The target is a barstar (barnase inhibitor) domain-containing protein from Roseobacteraceae.

Target sequence: MPGHFKVYAEHRLAFLKFSGAAHIDDCFEIVSALIASPEWCSEYAIFIDNSGVTTYTGDFEDLQRFCGHLTDTGAFENPRMDVVYYAPSDLSFGIARMTQQVLGPRFPFRIHVYRDAGPALAKLGLEGTDLAKCSTFA

Starting minibinder sequence: GTEEGKEKFEELKGGNIAEVQYFLQYFNNAKSEAEQREVLELAAKAFLDEDDYEEFIEYLDDLDV

Modelled complex:
């Protein structure tokens, strides 16, 4: 299973982690499950750990379909929502930057992409939290 | 055409091409020249600074792409 999520209500945070061979449909499935979760709140930030992604598949049409799905959910209308990608490898960084450019014009939330975990966590005021909790989702 | 656009992007980007490898994959797999242009614009927005991005867009506008 290439993707997982956990909601940390005490931090007003949804934590998503992807690893291995990823396809955009995995993102689609995880996001669908997240917004269906009773613990999820649209005011929460989203932290996306892409550090474990080793390959990525999907074409531009798949990415466009993902954007359509997000629009159809109605769950991503909050302009105060922050979405942070932790993407240390060239591959993960490229995926996150592409996603940022495709989603940015279509949604009011803000996307931030970092290669380093410290700055990524600090963006959400989570410095000092144990990043090792993220590694338990694999 | 769009191959000239890809070459111009690579010229402006320079440096570590590994981070753009999947943009190039999207470009190579695109089903139309319109989709290729969209991919190039997204890549430019993702990886070029503001001045290089504007230069790139002007370059594309001067092409048939």
């Amino acid at each position: 299973m290439p993707g997982h999520f956990k909601v940390y209500a005490e931090h007003r945070l949804a934590f998503l982690k992807f690893s291995g061979a990823a396809h955009i449909d995995d993102c689609f499935e995880i996001v669908s499950a997240l917004i269906a979760s009773p613990e999820w709140c649209s005011e929460y930030a989203i932290f996306i750990d892409n550090s474990g992604v080793t390959t990525y598949t999907g074409d531009f049409e798949d990415l466009q379909r993902f954007c359509g799905h997000l629009t159809d959910t109605g769950a991503f209308e909050n302009p105060r929502m922050d979405v942070v990608y932790y993407a240390p490898s060239d591959l993960s960084f490229g995926i996150a930057r592409m996603t940022q450019q495709v989603l940015g014009p279509r949604f009011p939330f803000r996307i931030h992409v970092y290669r380093d975990a410290g700055p990524a966590l600090a963006k959400l005021g989570l410095e000092g939290t144990d990043l090792a909790k993220c590694s338990t989702f694999a | 055409g769009t191959e000239e656009g890809k070459e111009k992007f690579e010229e402006l980007k320079g440096g570590n091409i590994a981070e753009v490898q999947y943009f190039l994959q999207y470009f190579n797999n695109a089903k139309s020249e319109a989709e290729q242009r969209e991919v190039l614009e997204l890549a430019a927005k993702a990886f070029l600074d503001e001045d290089d991005y504007e230069e790139f867009i002007e370059y594309l506008d001067d092409l048939d792409v």

Every gain, loss and neutral effect described here, like every structure, is computed rather than measured.

With the starting design as the baseline, what does E35L+A46Y do?

Result: Computed binding goes down. In the binder's third helix, E35 rests on target F60, while A46 touches target R97 and Q101. The variant has no reliable pose, so its contacts are unknown. Tyrosine may be too bulky for the alanine's place, but either swap could be responsible.

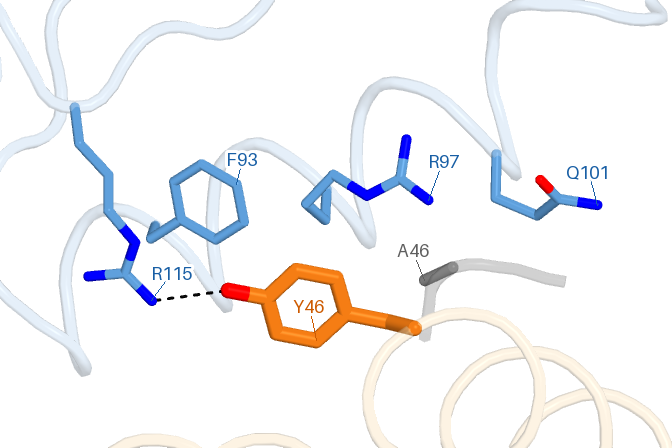
A46Y is shown with target F93, R97 and Q101, with the old side chain in gray, the new one in orange and target residues in blue. The close-ups each come from a single predicted structure, whose polar contacts are dashed; the text counts only contacts that most of the models share.

How does L42I, also in the third helix, fare?

Result: It is predicted to bind better and becomes the baseline. Both side chains touch target F60 and M98, but isoleucine exchanges the polar target Q101 for the nonpolar V102. Binder Q25 also gains a hydrogen bond to the backbone of target G58. Branching closer to the backbone may fit this hydrophobic patch better.

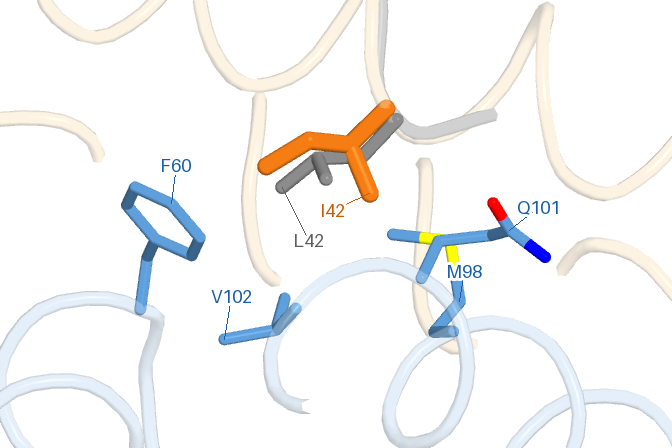
L42I is shown with target F60, M98, Q101 and V102.

What follows from A18K+E19H in the second helix?

Result: The pair underperforms in silico. Both original residues lie against target D90, and binder E19 forms a salt bridge with target R115. No dependable pose emerges for the variant. Histidine cannot supply the bridge's negative charge, which may outweigh any relief from repulsion by D90, though the lysine could also matter.

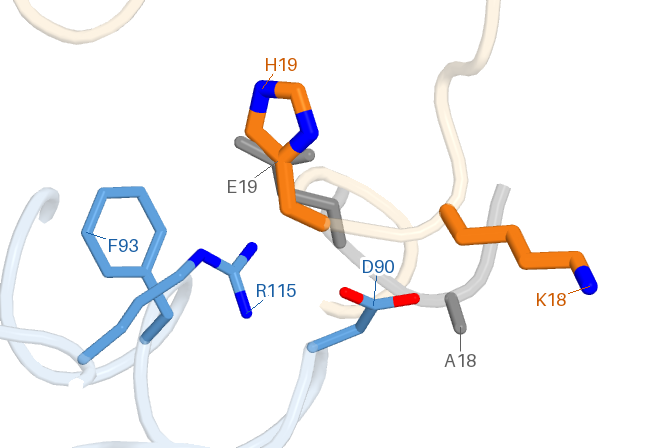
A18K+E19H is shown with target D90, F93 and R115.

What about E19S alone?

Result: This swap is predicted to be harmful. The model cannot place the variant with confidence, but serine is short and uncharged, so losing the salt bridge to target R115 is a plausible cause.

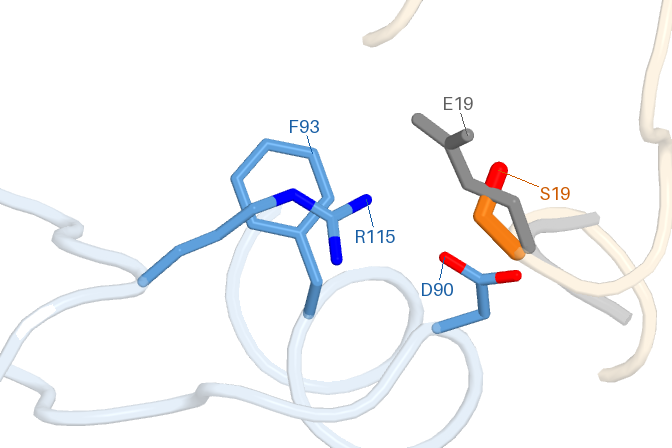
E19S appears with target D90, F93 and R115.

How does E19Y+Y26E compare with the baseline?

Result: Computed binding goes down sharply. Binder Y26, in the second helix, ordinarily lies against target D59, F60, L63 and M98. The new pose is uncertain, but glutamate would bring a negative charge to a largely nonpolar site beside an aspartate. The other swap removes the partner of target R115, so both may contribute.

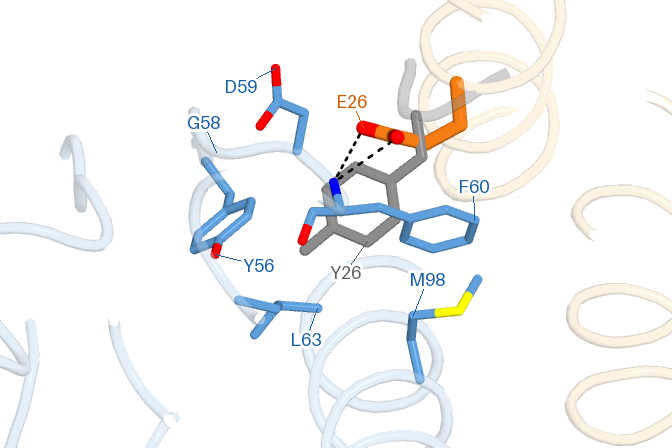
Y26E is shown with target Y56, D59, F60, L63 and M98.

What is the effect of Y22L+I42A?

Result: The pair is predicted to be harmless, with no clear gain, and the baseline stays. Binder Y22 hydrogen-bonds to the backbone of target Y56 and T57. Leucine gives up those bonds and sits against target Y56, G94 and I95, while binder Y26 gains a hydrogen bond to Y56. Binder A42 keeps target M98 but loses F60 and V102, so a gain at one site may offset a loss at the other.

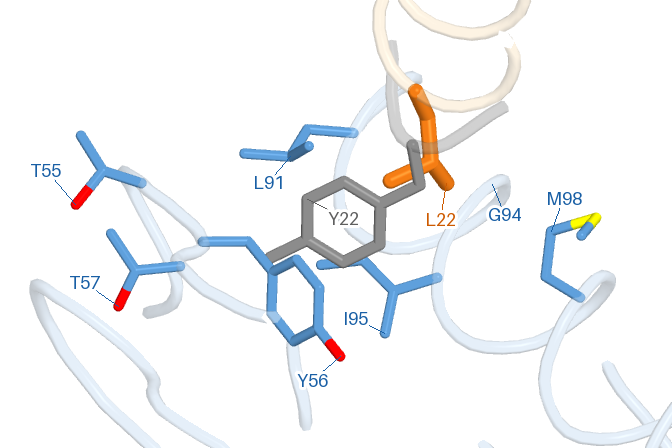
Y22L appears with target Y56, T57, L91, G94 and I95.

Where does Y22V+A43G stand?

Result: It outperforms the baseline in silico by a wide margin, and both swaps are carried forward with L42I. Valine nestles against target Y56, G94 and I95, and binder Y26 now touches target Y56 and G58, hydrogen-bonding to the former. Binder position 43 only grazes target M98 before and after. A smaller residue at 22 may let Y26 settle in, although neither swap is tested alone.

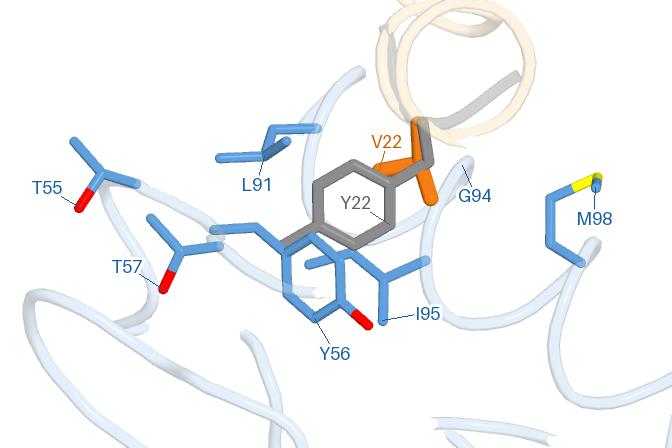
Y22V is shown with target Y56, T57, L91, G94 and I95.

What happens with A18Y+Y26F?

Result: Computed binding holds about level, and the baseline is kept. Binder F26 loses the hydrogen bond to target Y56 and the contact with G58, yet still lies against Y56, D59, F60, L63 and M98. Binder Y18 merely brushes target D90 and L91, whereas alanine rests on D90. The ring at 26 seems to matter more than its hydroxyl.

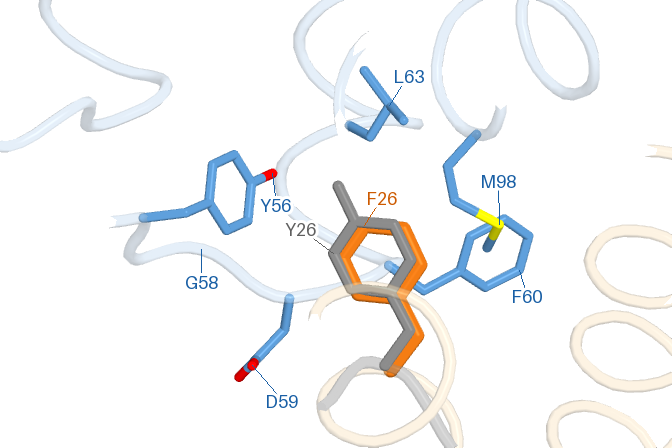
Y26F appears with target Y56, G58, F60, L63 and M98.

And how does Y26F+N29V do?

Result: This variant is predicted to bind far worse. Binder F26 makes the same contacts as in the previous variant. Binder N29, however, hydrogen-bonds to target D59, and valine cannot do so and hardly reaches it. The comparison points to N29V as the likelier cause, without isolating it.

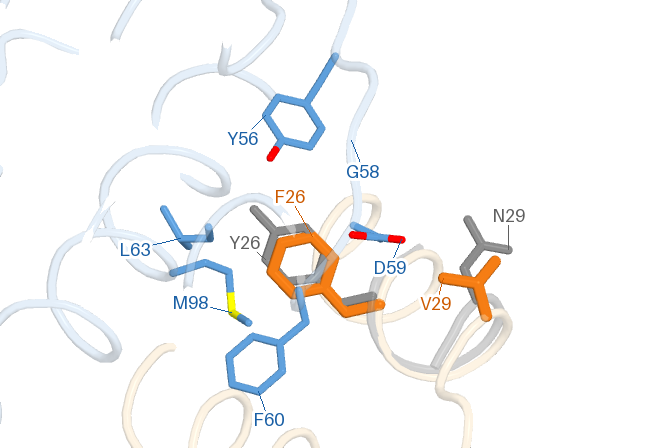
Y26F+N29V is shown with target Y56, D59, F60 and M98.

What does K31F do in the loop between the second and third helices?

Result: It is predicted to be very harmful. Binder K31 lies against target E61, while phenylalanine finds no lasting contact. A positive side chain probably suits this acidic edge of the target better than an aromatic ring.

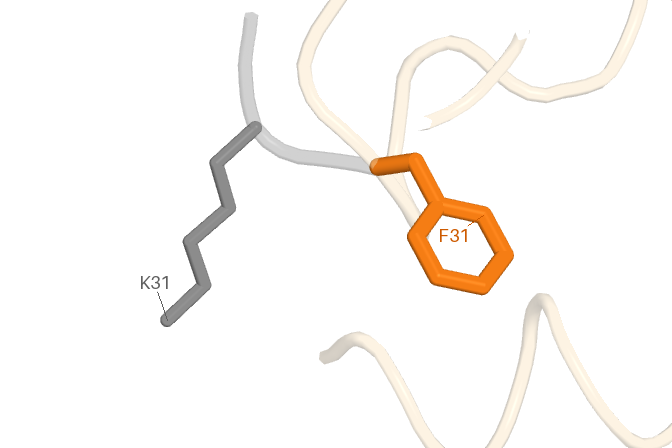
K31F is shown with the old binder laid onto the new pose.

How does V39W in the third helix fare?

Result: Computed binding drops steeply. Valine touches target F60, and tryptophan reaches M98 and V102 as well. Meanwhile binder N29 loses its hydrogen bond to target D59, and binder K31 leaves target E61. The large ring appears to gain its contacts by displacing polar ones nearby.

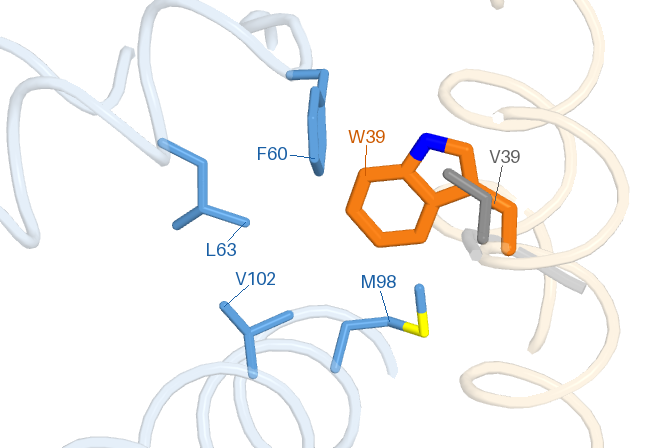
V39W appears with target F60, L63, M98 and V102.

What comes of V39W+F47W?

Result: The pair underperforms badly in silico. In the baseline, binder V39 meets target F60, and binder F47 lies across target F93, G94, R97 and M98. The variant has no trustworthy pose. Crowding is plausible, but V39W is costly alone, so the effect of F47W stays unknown.

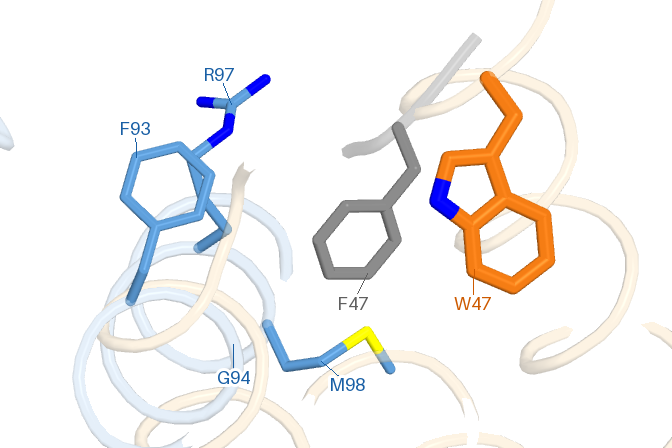
F47W is shown with target F93, G94, R97 and M98, the variant laid onto the earlier design's pose.

What is the outcome of Q25M+G43M?

Result: The variant is predicted to bind much worse. Binder M25 touches target Y56, T57 and G58 but lacks glutamine's hydrogen bond to the G58 backbone. Binder M43 finds no steady partner, where glycine grazes target M98. Binder N29 and I42 also lose target D59 and M98, respectively. The missing bonds, the added bulk or both could be at fault.

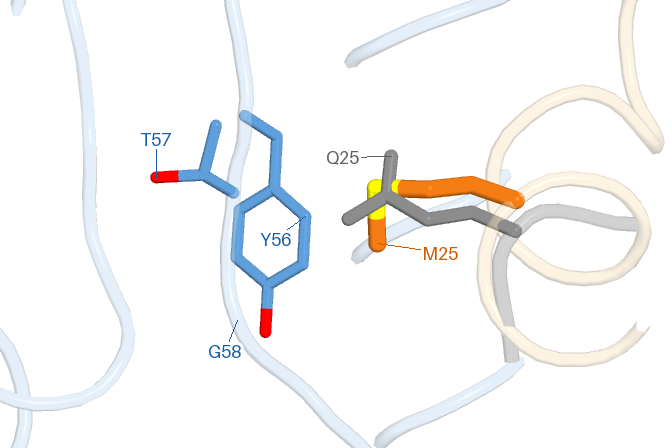
Q25M appears with target Y56, T57 and G58.

How does V22L+E38G compare?

Result: Computed binding goes down a long way. Leucine meets the same target residues as valine: Y56, G94 and I95. Binder E38 rests on target F60 and forms a salt bridge with target R106, whereas glycine loses the bridge and scarcely touches F60. That suggests a cost from E38G, although the larger leucine may share the blame.

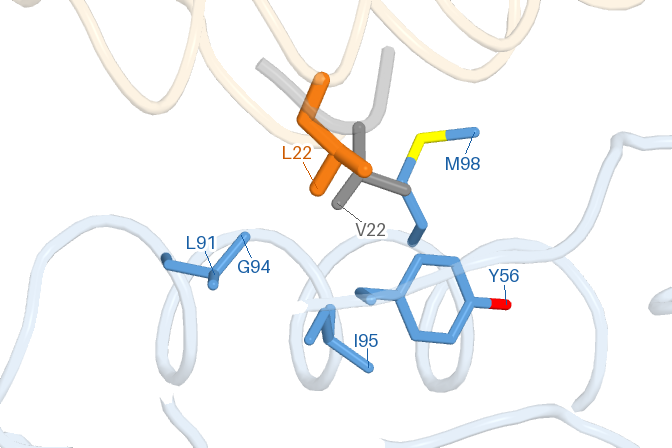
V22L is shown with target Y56, L91, G94 and I95.

What does K31R+E35D change?

Result: The predicted effect is neutral, so neither swap is kept. Binder R31 preserves lysine's contact with target E61 and adds a salt bridge. Binder D35 stays on target F60 without glutamate's close approach to E61. Both changes look favorable, and the contacts do not explain the lack of a gain.

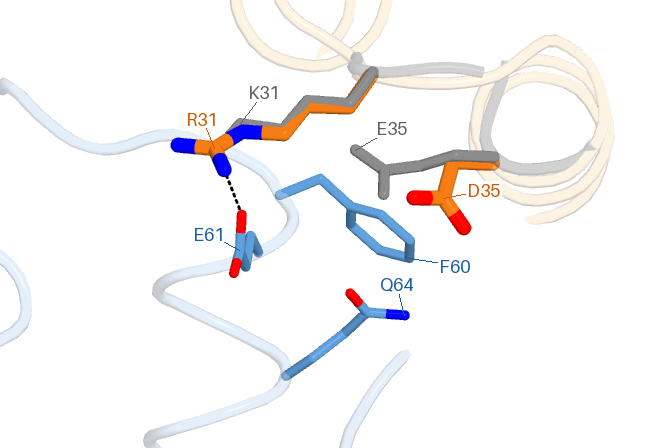
K31R+E35D appears with target F60, E61 and Q64.

Where does Y26K+V39L land?

Result: It is predicted to be strongly harmful. With no settled pose, only the old contacts offer a guide. Lysine removes the ring that lies against target Y56, F60, L63 and M98, and would put a charge in that mostly hydrophobic site. Leucine adds bulk beside target F60 and may also contribute.

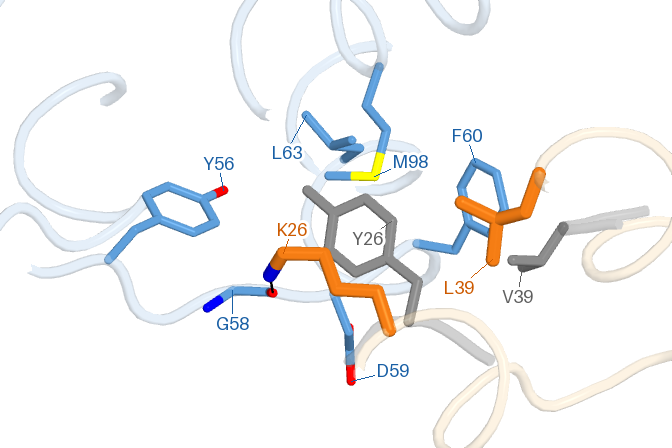
Y26K+V39L is shown with target Y56, F60, L63 and M98.

What is the effect of F23Y in the second helix?

Result: The variant greatly underperforms in silico. Either ring touches target M98, but with tyrosine, binder K31 loses target E61 and binder F47 loses target F93. The hydroxyl may sit poorly in nonpolar surroundings, though these small shifts hardly explain so large a drop.

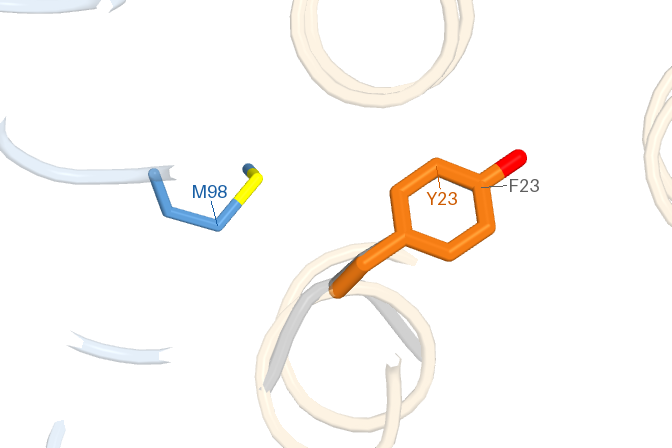
F23Y appears with target M98.

How does E19H do on its own?

Result: It is predicted to bind worse. Histidine retains the contacts with target D90 and F93 but not the salt bridge to R115, and binder N16 loses its hydrogen bond to D90. Together with E19S, this suggests that the negative charge at 19 is useful despite the aspartate nearby.

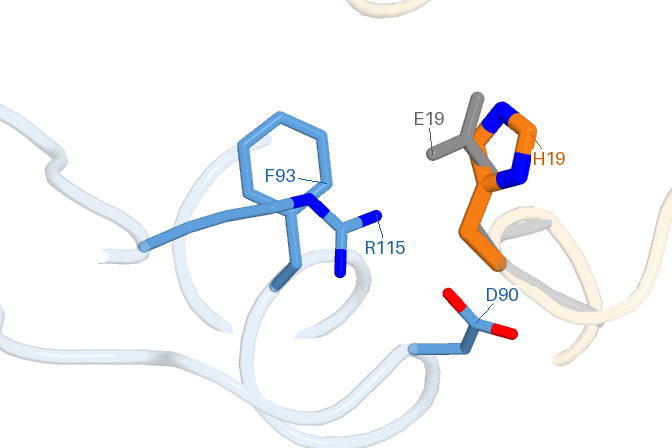
E19H is shown with target D90, F93 and R115.

What happens with F23M+E35K?

Result: Computed binding goes up, and this variant becomes the baseline. Binder M23 touches target M98, as phenylalanine does. Binder K35 keeps target F60, takes over the contact with target E61 from binder K31, and hydrogen-bonds to target Q64. Replacing a like charge beside E61 with an opposite one is a plausible reason, but the methionine's share cannot be separated.

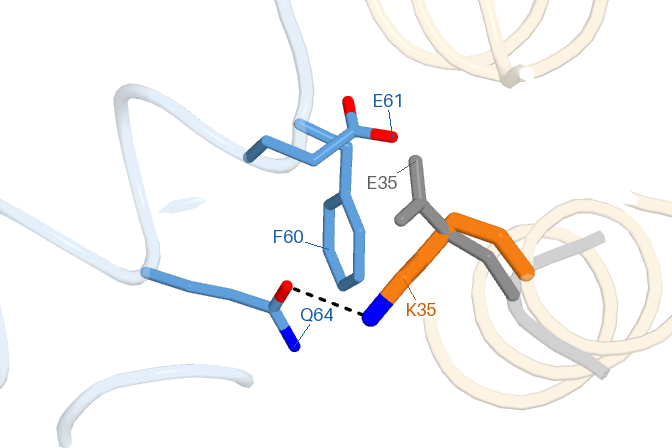
E35K appears with target F60, E61 and Q64.

The best design overall carries Y22V+F23M+E35K+L42I+A43G. It is predicted to bind far better than the start, with a confidently modelled interface.

Final sequence: GTEEGKEKFEELKGGNIAEVQVMLQYFNNAKSEAKQREVLEIGAKAFLDEDDYEEFIEYLDDLDV

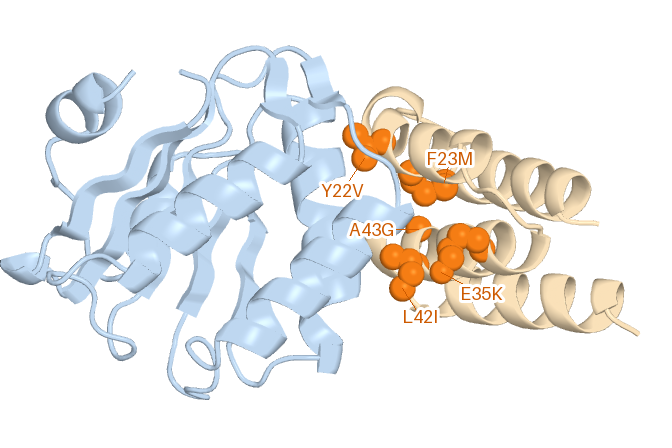
The whole final complex is shown with the target in pale blue, the binder in pale orange and the side chains that differ from the start as orange spheres.

The predictions favor a binder whose second and third helices cover the target's hydrophobic surface around Y56, F60, I95 and M98 with closely fitting side chains. On the binder, that means an aromatic ring at 26, compact valines at 22 and 39, and isoleucine at 42, with F47 lying over target F93 and R97. Binder M23 and G43 belong to the best combination, although, like V22 and K35, they are never tested alone.

Around this core, the predictions favor matched polar partners: binder E19 for target R115, binder Q25 for the backbone of target G58, and binder N29 for target D59. Positive side chains at binder 31 and 35 appear to suit the region of target E61, and binder E38 combines contact with target F60 and a polar interaction nearby.

The clearest things to avoid in the binder are an uncharged residue at 19, tyrosine at 23, phenylalanine at 31 and tryptophan at 39. Paired swaps also caution against a charge at 26, extra bulk at 43 or 46, and removing the polar groups at 25, 29 or 38.